Student: The target is a putative quinol monooxygenase from bacteria, with this sequence: MAELEIDPARLESYKAAVKEEMETSVRVEPGVLAIYAVAEKHNPSKLRFFEMYADEAAYTAHIESAHFKKYVTTTQIMITSRRLIDTVPVQLSAKRK

The starting minibinder is: SERERYVKFALELYEEAKSSPKGVSATEKELYESIDVIFKEAPNVSLEEFLRYVRNFLSMLQIN

Here is the predicted structure of the unmutated complex.
């Protein structure tokens, strides 16, 4: 799980960049099982990400990908705070359609 | 130049990231490309802000 704070002046640009990266990752990387991003309702510059990969090799392939590196280079100046939290699943449930 | 000094510090951070047991997925060329973007987008960046941006770049590409 990741927690990010975004420079408010750059928030719209950040959201566009991360949307493109997340859509591409799910579409082209079979090992990216899910990527979700939410903003705090009353603090829209604070985002939380939940990411699920098939295994560690899938995660490594993701961070080595050109589309992820493009996102990183584009957004590096937009992020004011970043914290990565290692997690293990307790329950993963989603409706299939 | 002052930008050369900034680049020197960025390379030190990069070497530290590469020396970690986990490593980093970024190449030196990709680091220089990141630095070029920073100077283009924030031409008056302070050293402290510059290093924060470099740390963002490296941490997002760190292999866990």
């Amino acid at each position: 799980m990741a927690e990010l704070e975004i420079d408010p002046a750059r928030l719209e640009s950040y959201k566009a960049a991360v949307k493109e990266e997340m859509e591409t990752s799910v579409r082209v990387e079979p090992g990216v099982l899910a990527i979700y991003a939410v903003a705090e309702k009353h603090n829209p510059s604070k985002l939380r990400f939940f990411e699920m990969y098939a295994d560690e090799a899938a995660y490594t392939a993701h961070i080595e990908s050109a589309h992820f590196k493009k996102y990183v280079t584009t957004t590096q100046i937009m992020i004011t705070s970043r914290r990565l939290i290692d997690t293990v699943p307790v329950q993963l449930s989603a409706k299939r359609k | 130049s002052e930008r050369e000094r900034y680049v020197k510090f960025a390379l030190e951070l990069y070497e530290e990231a590469k020396s970690s047991p986990k490593g980093v997925s970024a190449t030196e060329k990709e680091l220089y490309e990141s630095i070029d973007v920073i100077f283009k987008e924030a031409p008056n960046v302070s050293l402290e802000e510059f290093l924060r941006y470099v740390r963002n770049f490296l941490s997002m590409l760190q292999i866990n």

Tutor: Every structure and every effect on binding here is a computational prediction, not a measurement.

Student: The binder's E30, in its second helix, rests against the target's K69 and forms a salt bridge with it. What does E30W do to the interaction?

Tutor: It is predicted to loosen it greatly, leaving no reliable bound arrangement. Tryptophan is bulky and uncharged, so losing the charge pairing with K69 is a likely cause.

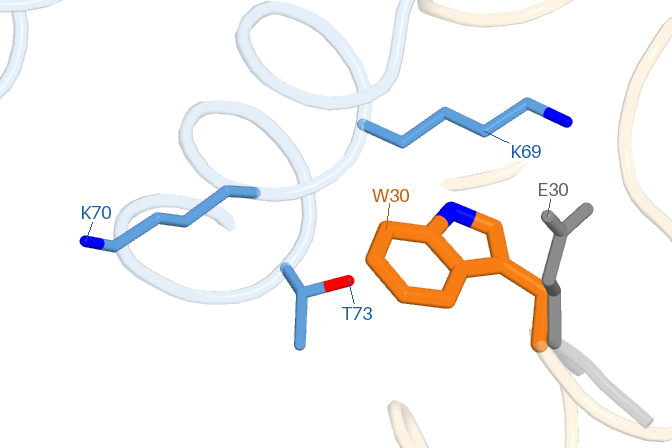
E30W near the target's K69, K70 and T73, with the old side chain gray, the new one orange and target residues blue. Here and below, any dashes link polar atoms that lie close in one sampled model; the text counts only contacts that most of the models share.

Student: M60, in the binder's third helix, nestles among the target's Y71, V72, I79 and R82. Which way does binding move with M60I?

Tutor: Downward, in the prediction, and the binder's placement becomes uncertain. Isoleucine is also hydrophobic, but it is shorter and branched, and may not reach where a flexible methionine can.

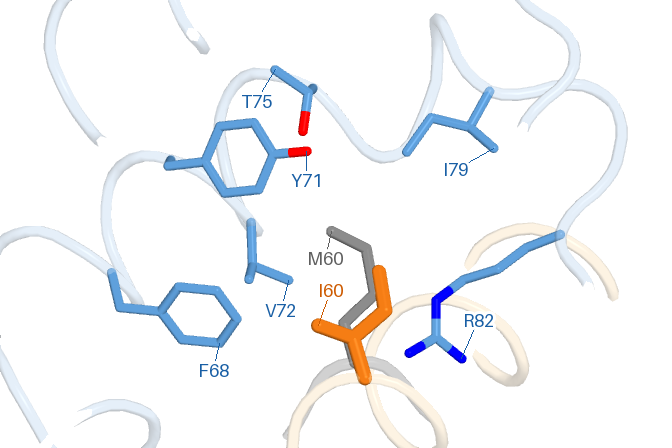
M60I with the target's Y71, V72, I79 and R82.

Student: Y53, in the same helix, lies against the target's I77. Is Y53R worse at binding than the best design so far?

Tutor: Yes, it is predicted to be far worse, with no trustworthy model of the complex. An aromatic ring suits a greasy isoleucine, whereas arginine probably brings charge to a spot that favors nonpolar contact.

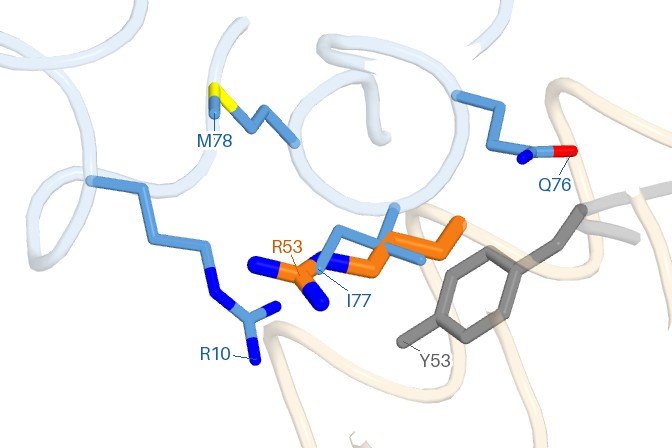
Y53R laid onto the earlier design's pose, near the target's R10, Q76 and I77.

Student: The binder's S59, also in the third helix, hydrogen-bonds to the target's R82. Does S59T improve, impair or maintain binding?

Tutor: It likely maintains it. Threonine keeps a hydroxyl and the modelled bond to R82, and its extra methyl seems to make little difference.

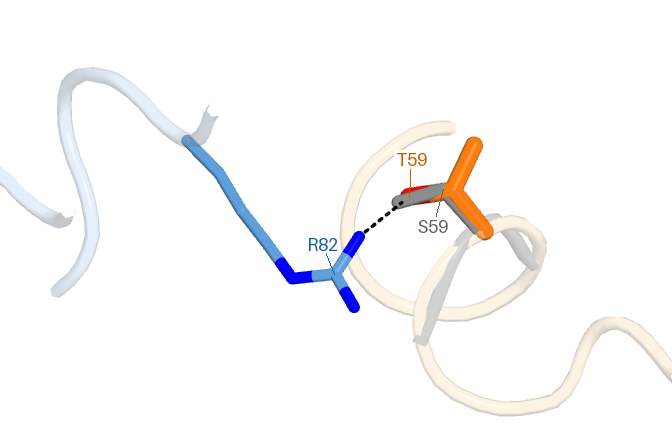
S59T beside the target's R82.

Student: I need a binder at least as good as the best design so far. Does Y53L, replacing the ring that meets the target's I77, clear that bar?

Tutor: No, its predicted binding falls short, and where it sits is unclear. Leucine is nonpolar, so greasiness alone seems insufficient; tyrosine's reach or flat shape may matter.

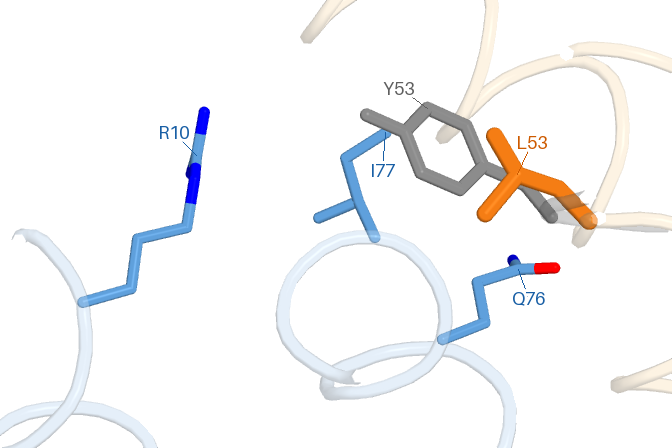
Y53L near the target's R10, Q76 and I77.

Student: What does M60L do to the interaction, given methionine's place among the target's Y71, V72, I79 and R82?

Tutor: The prediction is a looser interaction, without a dependable pose. Both branched replacements fare worse, which suggests this patch prefers a long, unbranched chain.

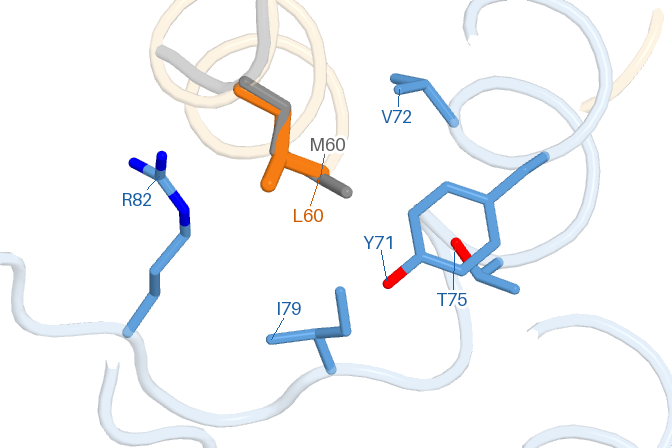
M60L with the target's Y71, V72, I79 and R82.

Student: Y53W puts a larger ring system where tyrosine meets the target's I77. In which direction does binding go?

Tutor: Predicted binding deteriorates, and the binder cannot be placed with confidence. Being aromatic is apparently not enough either. Tyrosine's particular size or its hydroxyl may count, though the contacts don't say which.

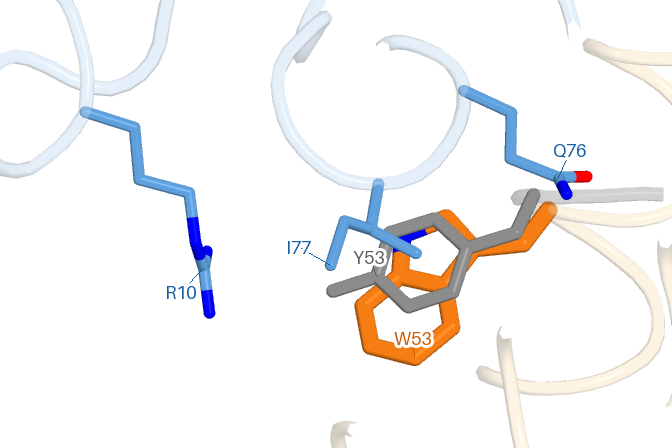
Y53W near the target's R10, Q76 and I77.

Student: Is E30L, which replaces the salt-bridge partner of the target's K69, worse than the best design so far?

Tutor: Yes, it is predicted to be worse, and no convincing complex emerges. Leucine could lie along the lysine's hydrocarbon stem, but it cannot pair with the charged tip, which probably matters more.

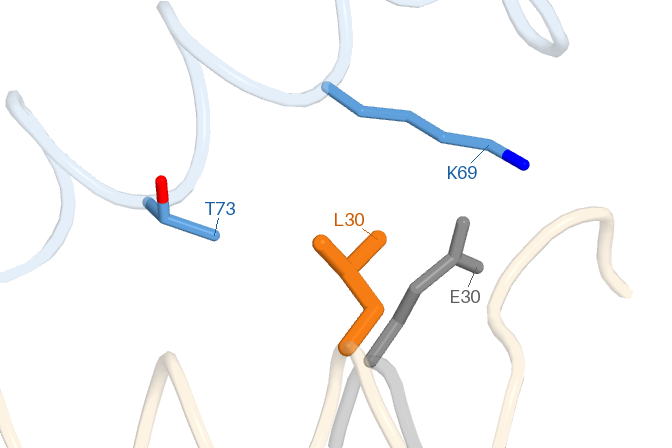
E30L beside the target's K69 and T73.

Student: N56, in the binder's third helix, touches the target's Q76 and hydrogen-bonds to the backbone of Q76 and I79. What is your estimate for N56Y?

Tutor: Binding is expected to stay about the same. Those bonds go, but the ring lies against the target's Q76, I79 and R82. The binder's M60 trades the target's Y71 and I79 for F68, and its L61 leaves V72. The new packing may offset the losses.

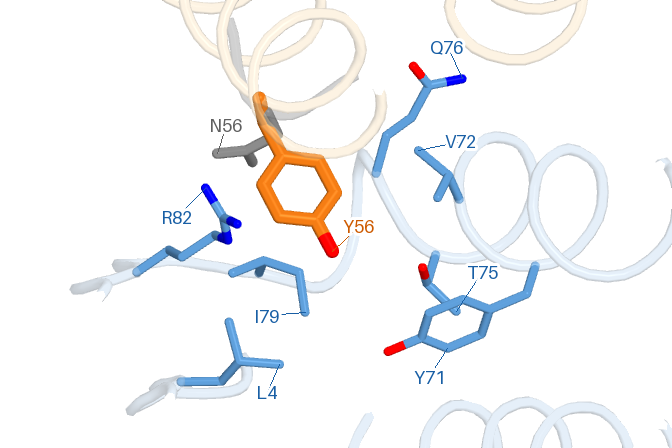
N56Y with the target's Q76, I79 and R82.

Student: Does S59Y, replacing the serine bonded to the target's R82, at least equal the best design so far?

Tutor: Yes, it matches it in predicted binding. The tyrosine rests on the target's R82 and L84 and hydrogen-bonds to the L84 backbone. The binder's N56 gains a bond to R82, while its M60 loses touch with Y71, I79 and R82, so gains and losses plausibly cancel.

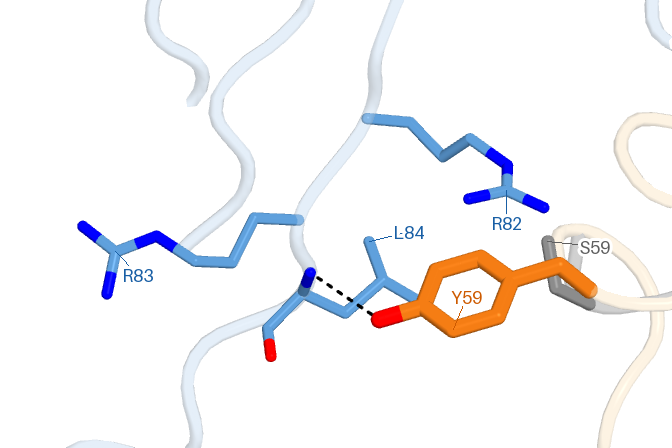
S59Y beside the target's R82, R83 and L84.

Student: The binder's S25, in a loop, touches the target's I63 and E64. It hydrogen-bonds to the I63 backbone, and its own backbone bonds to K69. What does S25N do?

Tutor: Nothing notable; the predicted interaction holds. Asparagine loses I63 but keeps the E64 contact and the backbone bond to K69, while the binder's F57 replaces V37 against the target's T73. Serine's link to I63 therefore looks dispensable.

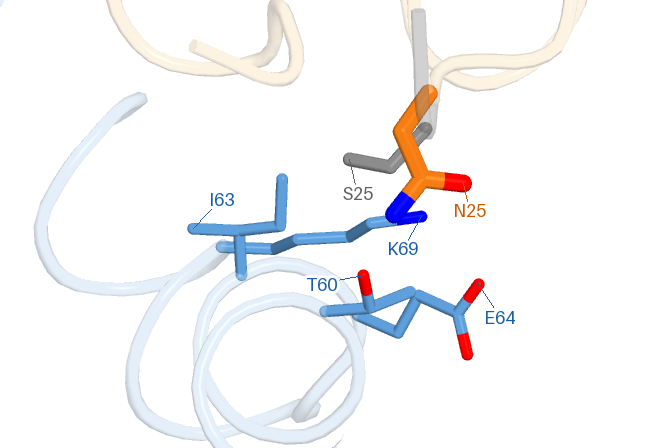
S25N near the target's I63, E64 and K69.

Student: N56L removes the amide that bonds to the target's backbone at Q76 and I79. Which way does binding shift?

Tutor: Neither way, by the prediction. Leucine contacts the target's Q76, I79 and R82. The binder's R52 gains a hydrogen bond to the target's T80 backbone, and its S34 loses a backbone bond to Q76. As with tyrosine, packing seems able to stand in for asparagine's bonds.

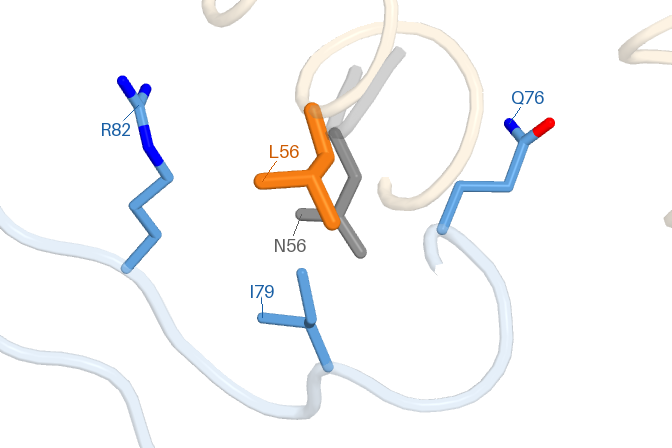
N56L with the target's Q76, I79 and R82.

Student: L61, in the binder's third helix, sits against the target's F68, K69 and V72. Is L61A worse than the best design so far?

Tutor: Yes, far worse in the prediction, with no credible bound pose. Alanine's lone methyl probably leaves bare a largely hydrophobic surface that leucine covers.

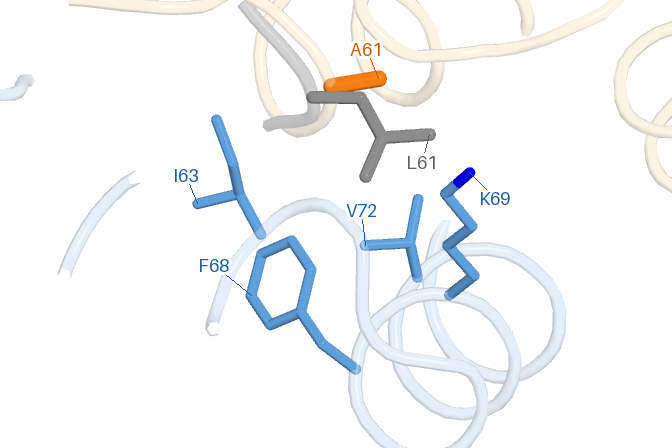
L61A facing the target's F68, K69 and V72.

Student: Would E30A, trimming the glutamate paired with the target's K69, improve, impair or maintain binding?

Tutor: It likely impairs it severely, and the modelled complex is unreliable. Large, medium and small uncharged residues all lose ground here, pointing to the negative charge as the important feature.

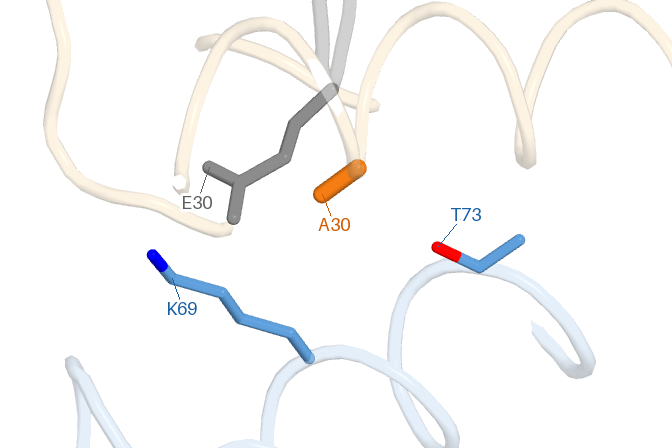
E30A beside the target's K69 and T73.

Student: The binder's I63, in the loop at its C-terminus, touches only the target's own I63. Does I63Y reach the level of the best design so far?

Tutor: Yes, and it is predicted to surpass it by a wide margin. The tyrosine spreads over the target's T60, I63 and E64 and hydrogen-bonds to E64, while the binder's Q62 gains a backbone bond to the target's Y59. A broad ring with a polar tip appears to suit this partly polar helix face. This becomes the best design so far, and I63Y is carried forward.

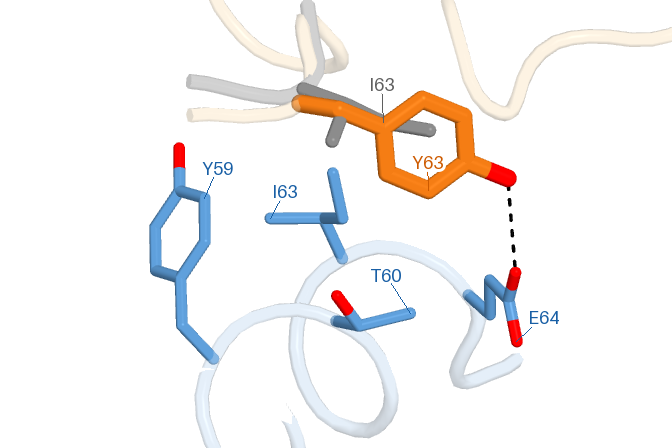
I63Y with the target's Y59, T60, I63 and E64.

Student: In that design, R52 of the binder's third helix only grazes the target's I79 and T80. What does adding R52L do to the interaction?

Tutor: It is predicted to tighten it. Leucine makes the same marginal contact, so the contacts don't explain the gain. Removing a positive charge near the target's R82 might help, but that is a guess. I63Y/R52L is now the best design so far.

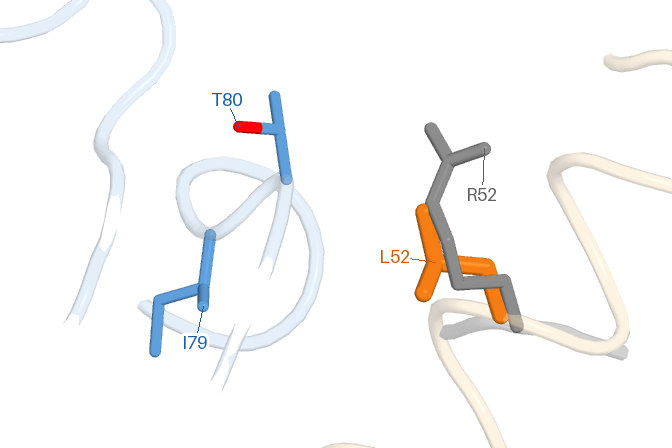
R52L near the target's I79 and T80.

Student: On that background, S59K replaces the serine that hydrogen-bonds to the target's R82. Which way does binding go?

Tutor: Downward, according to the prediction. Lysine loses the bond and hardly reaches R82. Its positive charge may be repelled by the arginine, and it offers no compensating packing.

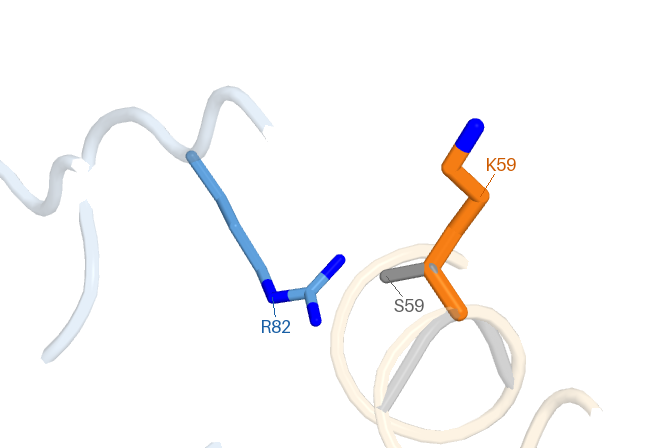
S59K beside the target's R82.

Student: And S59W, at the same serine bonded to the target's R82: is it worse than the best design so far?

Tutor: No, their predicted binding is comparable. Tryptophan lies across the target's L4, R82, R83 and L84. The binder's N56 gains a bond to R82, while its M60 loses contact with that residue. The broader packing seemingly just compensates, and serine stays.

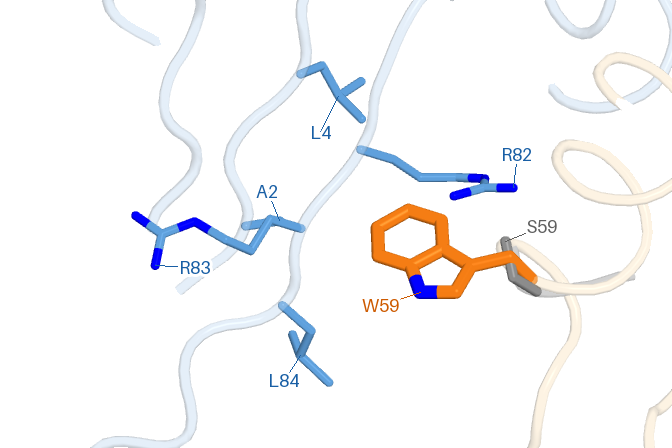
S59W with the target's L4, R82, R83 and L84.

Student: Which design is best overall?

Tutor: R52L/I63Y, which has a confidently modelled interface and is predicted to bind far better than the start: SERERYVKFALELYEEAKSSPKGVSATEKELYESIDVIFKEAPNVSLEEFLLYVRNFLSMLQYN

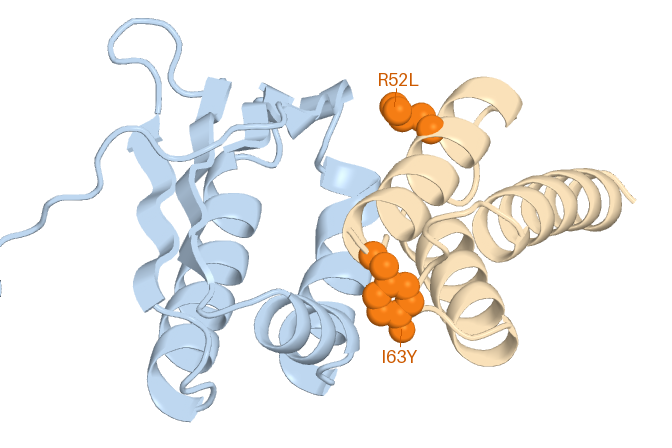
The final complex, with the target pale blue, the binder pale orange and the changed side chains as orange spheres.

Student: What does this target want from a binder?

Tutor: The predictions favor glutamate at binder position 30, paired with the target's K69, and closely fitted nonpolar contacts from the third helix: tyrosine at 53 against I77, methionine at 60 among Y71, V72, I79 and R82, and leucine at 61 on F68 and V72. Tyrosine at binder position 63, combining packing with a hydrogen bond to the target's E64, gives the largest predicted gain. Leucine is favored over arginine at 52, for unclear reasons.

Other binder positions look more forgiving: 25 accepts asparagine, 56 accepts tyrosine or leucine, and 59 accepts a small hydroxyl or a large ring. The predictions argue against removing the charge at 30, shrinking 61, substituting even similar side chains at 53 or 60, and placing a positive charge at 53 or at 59, next to the target's R82.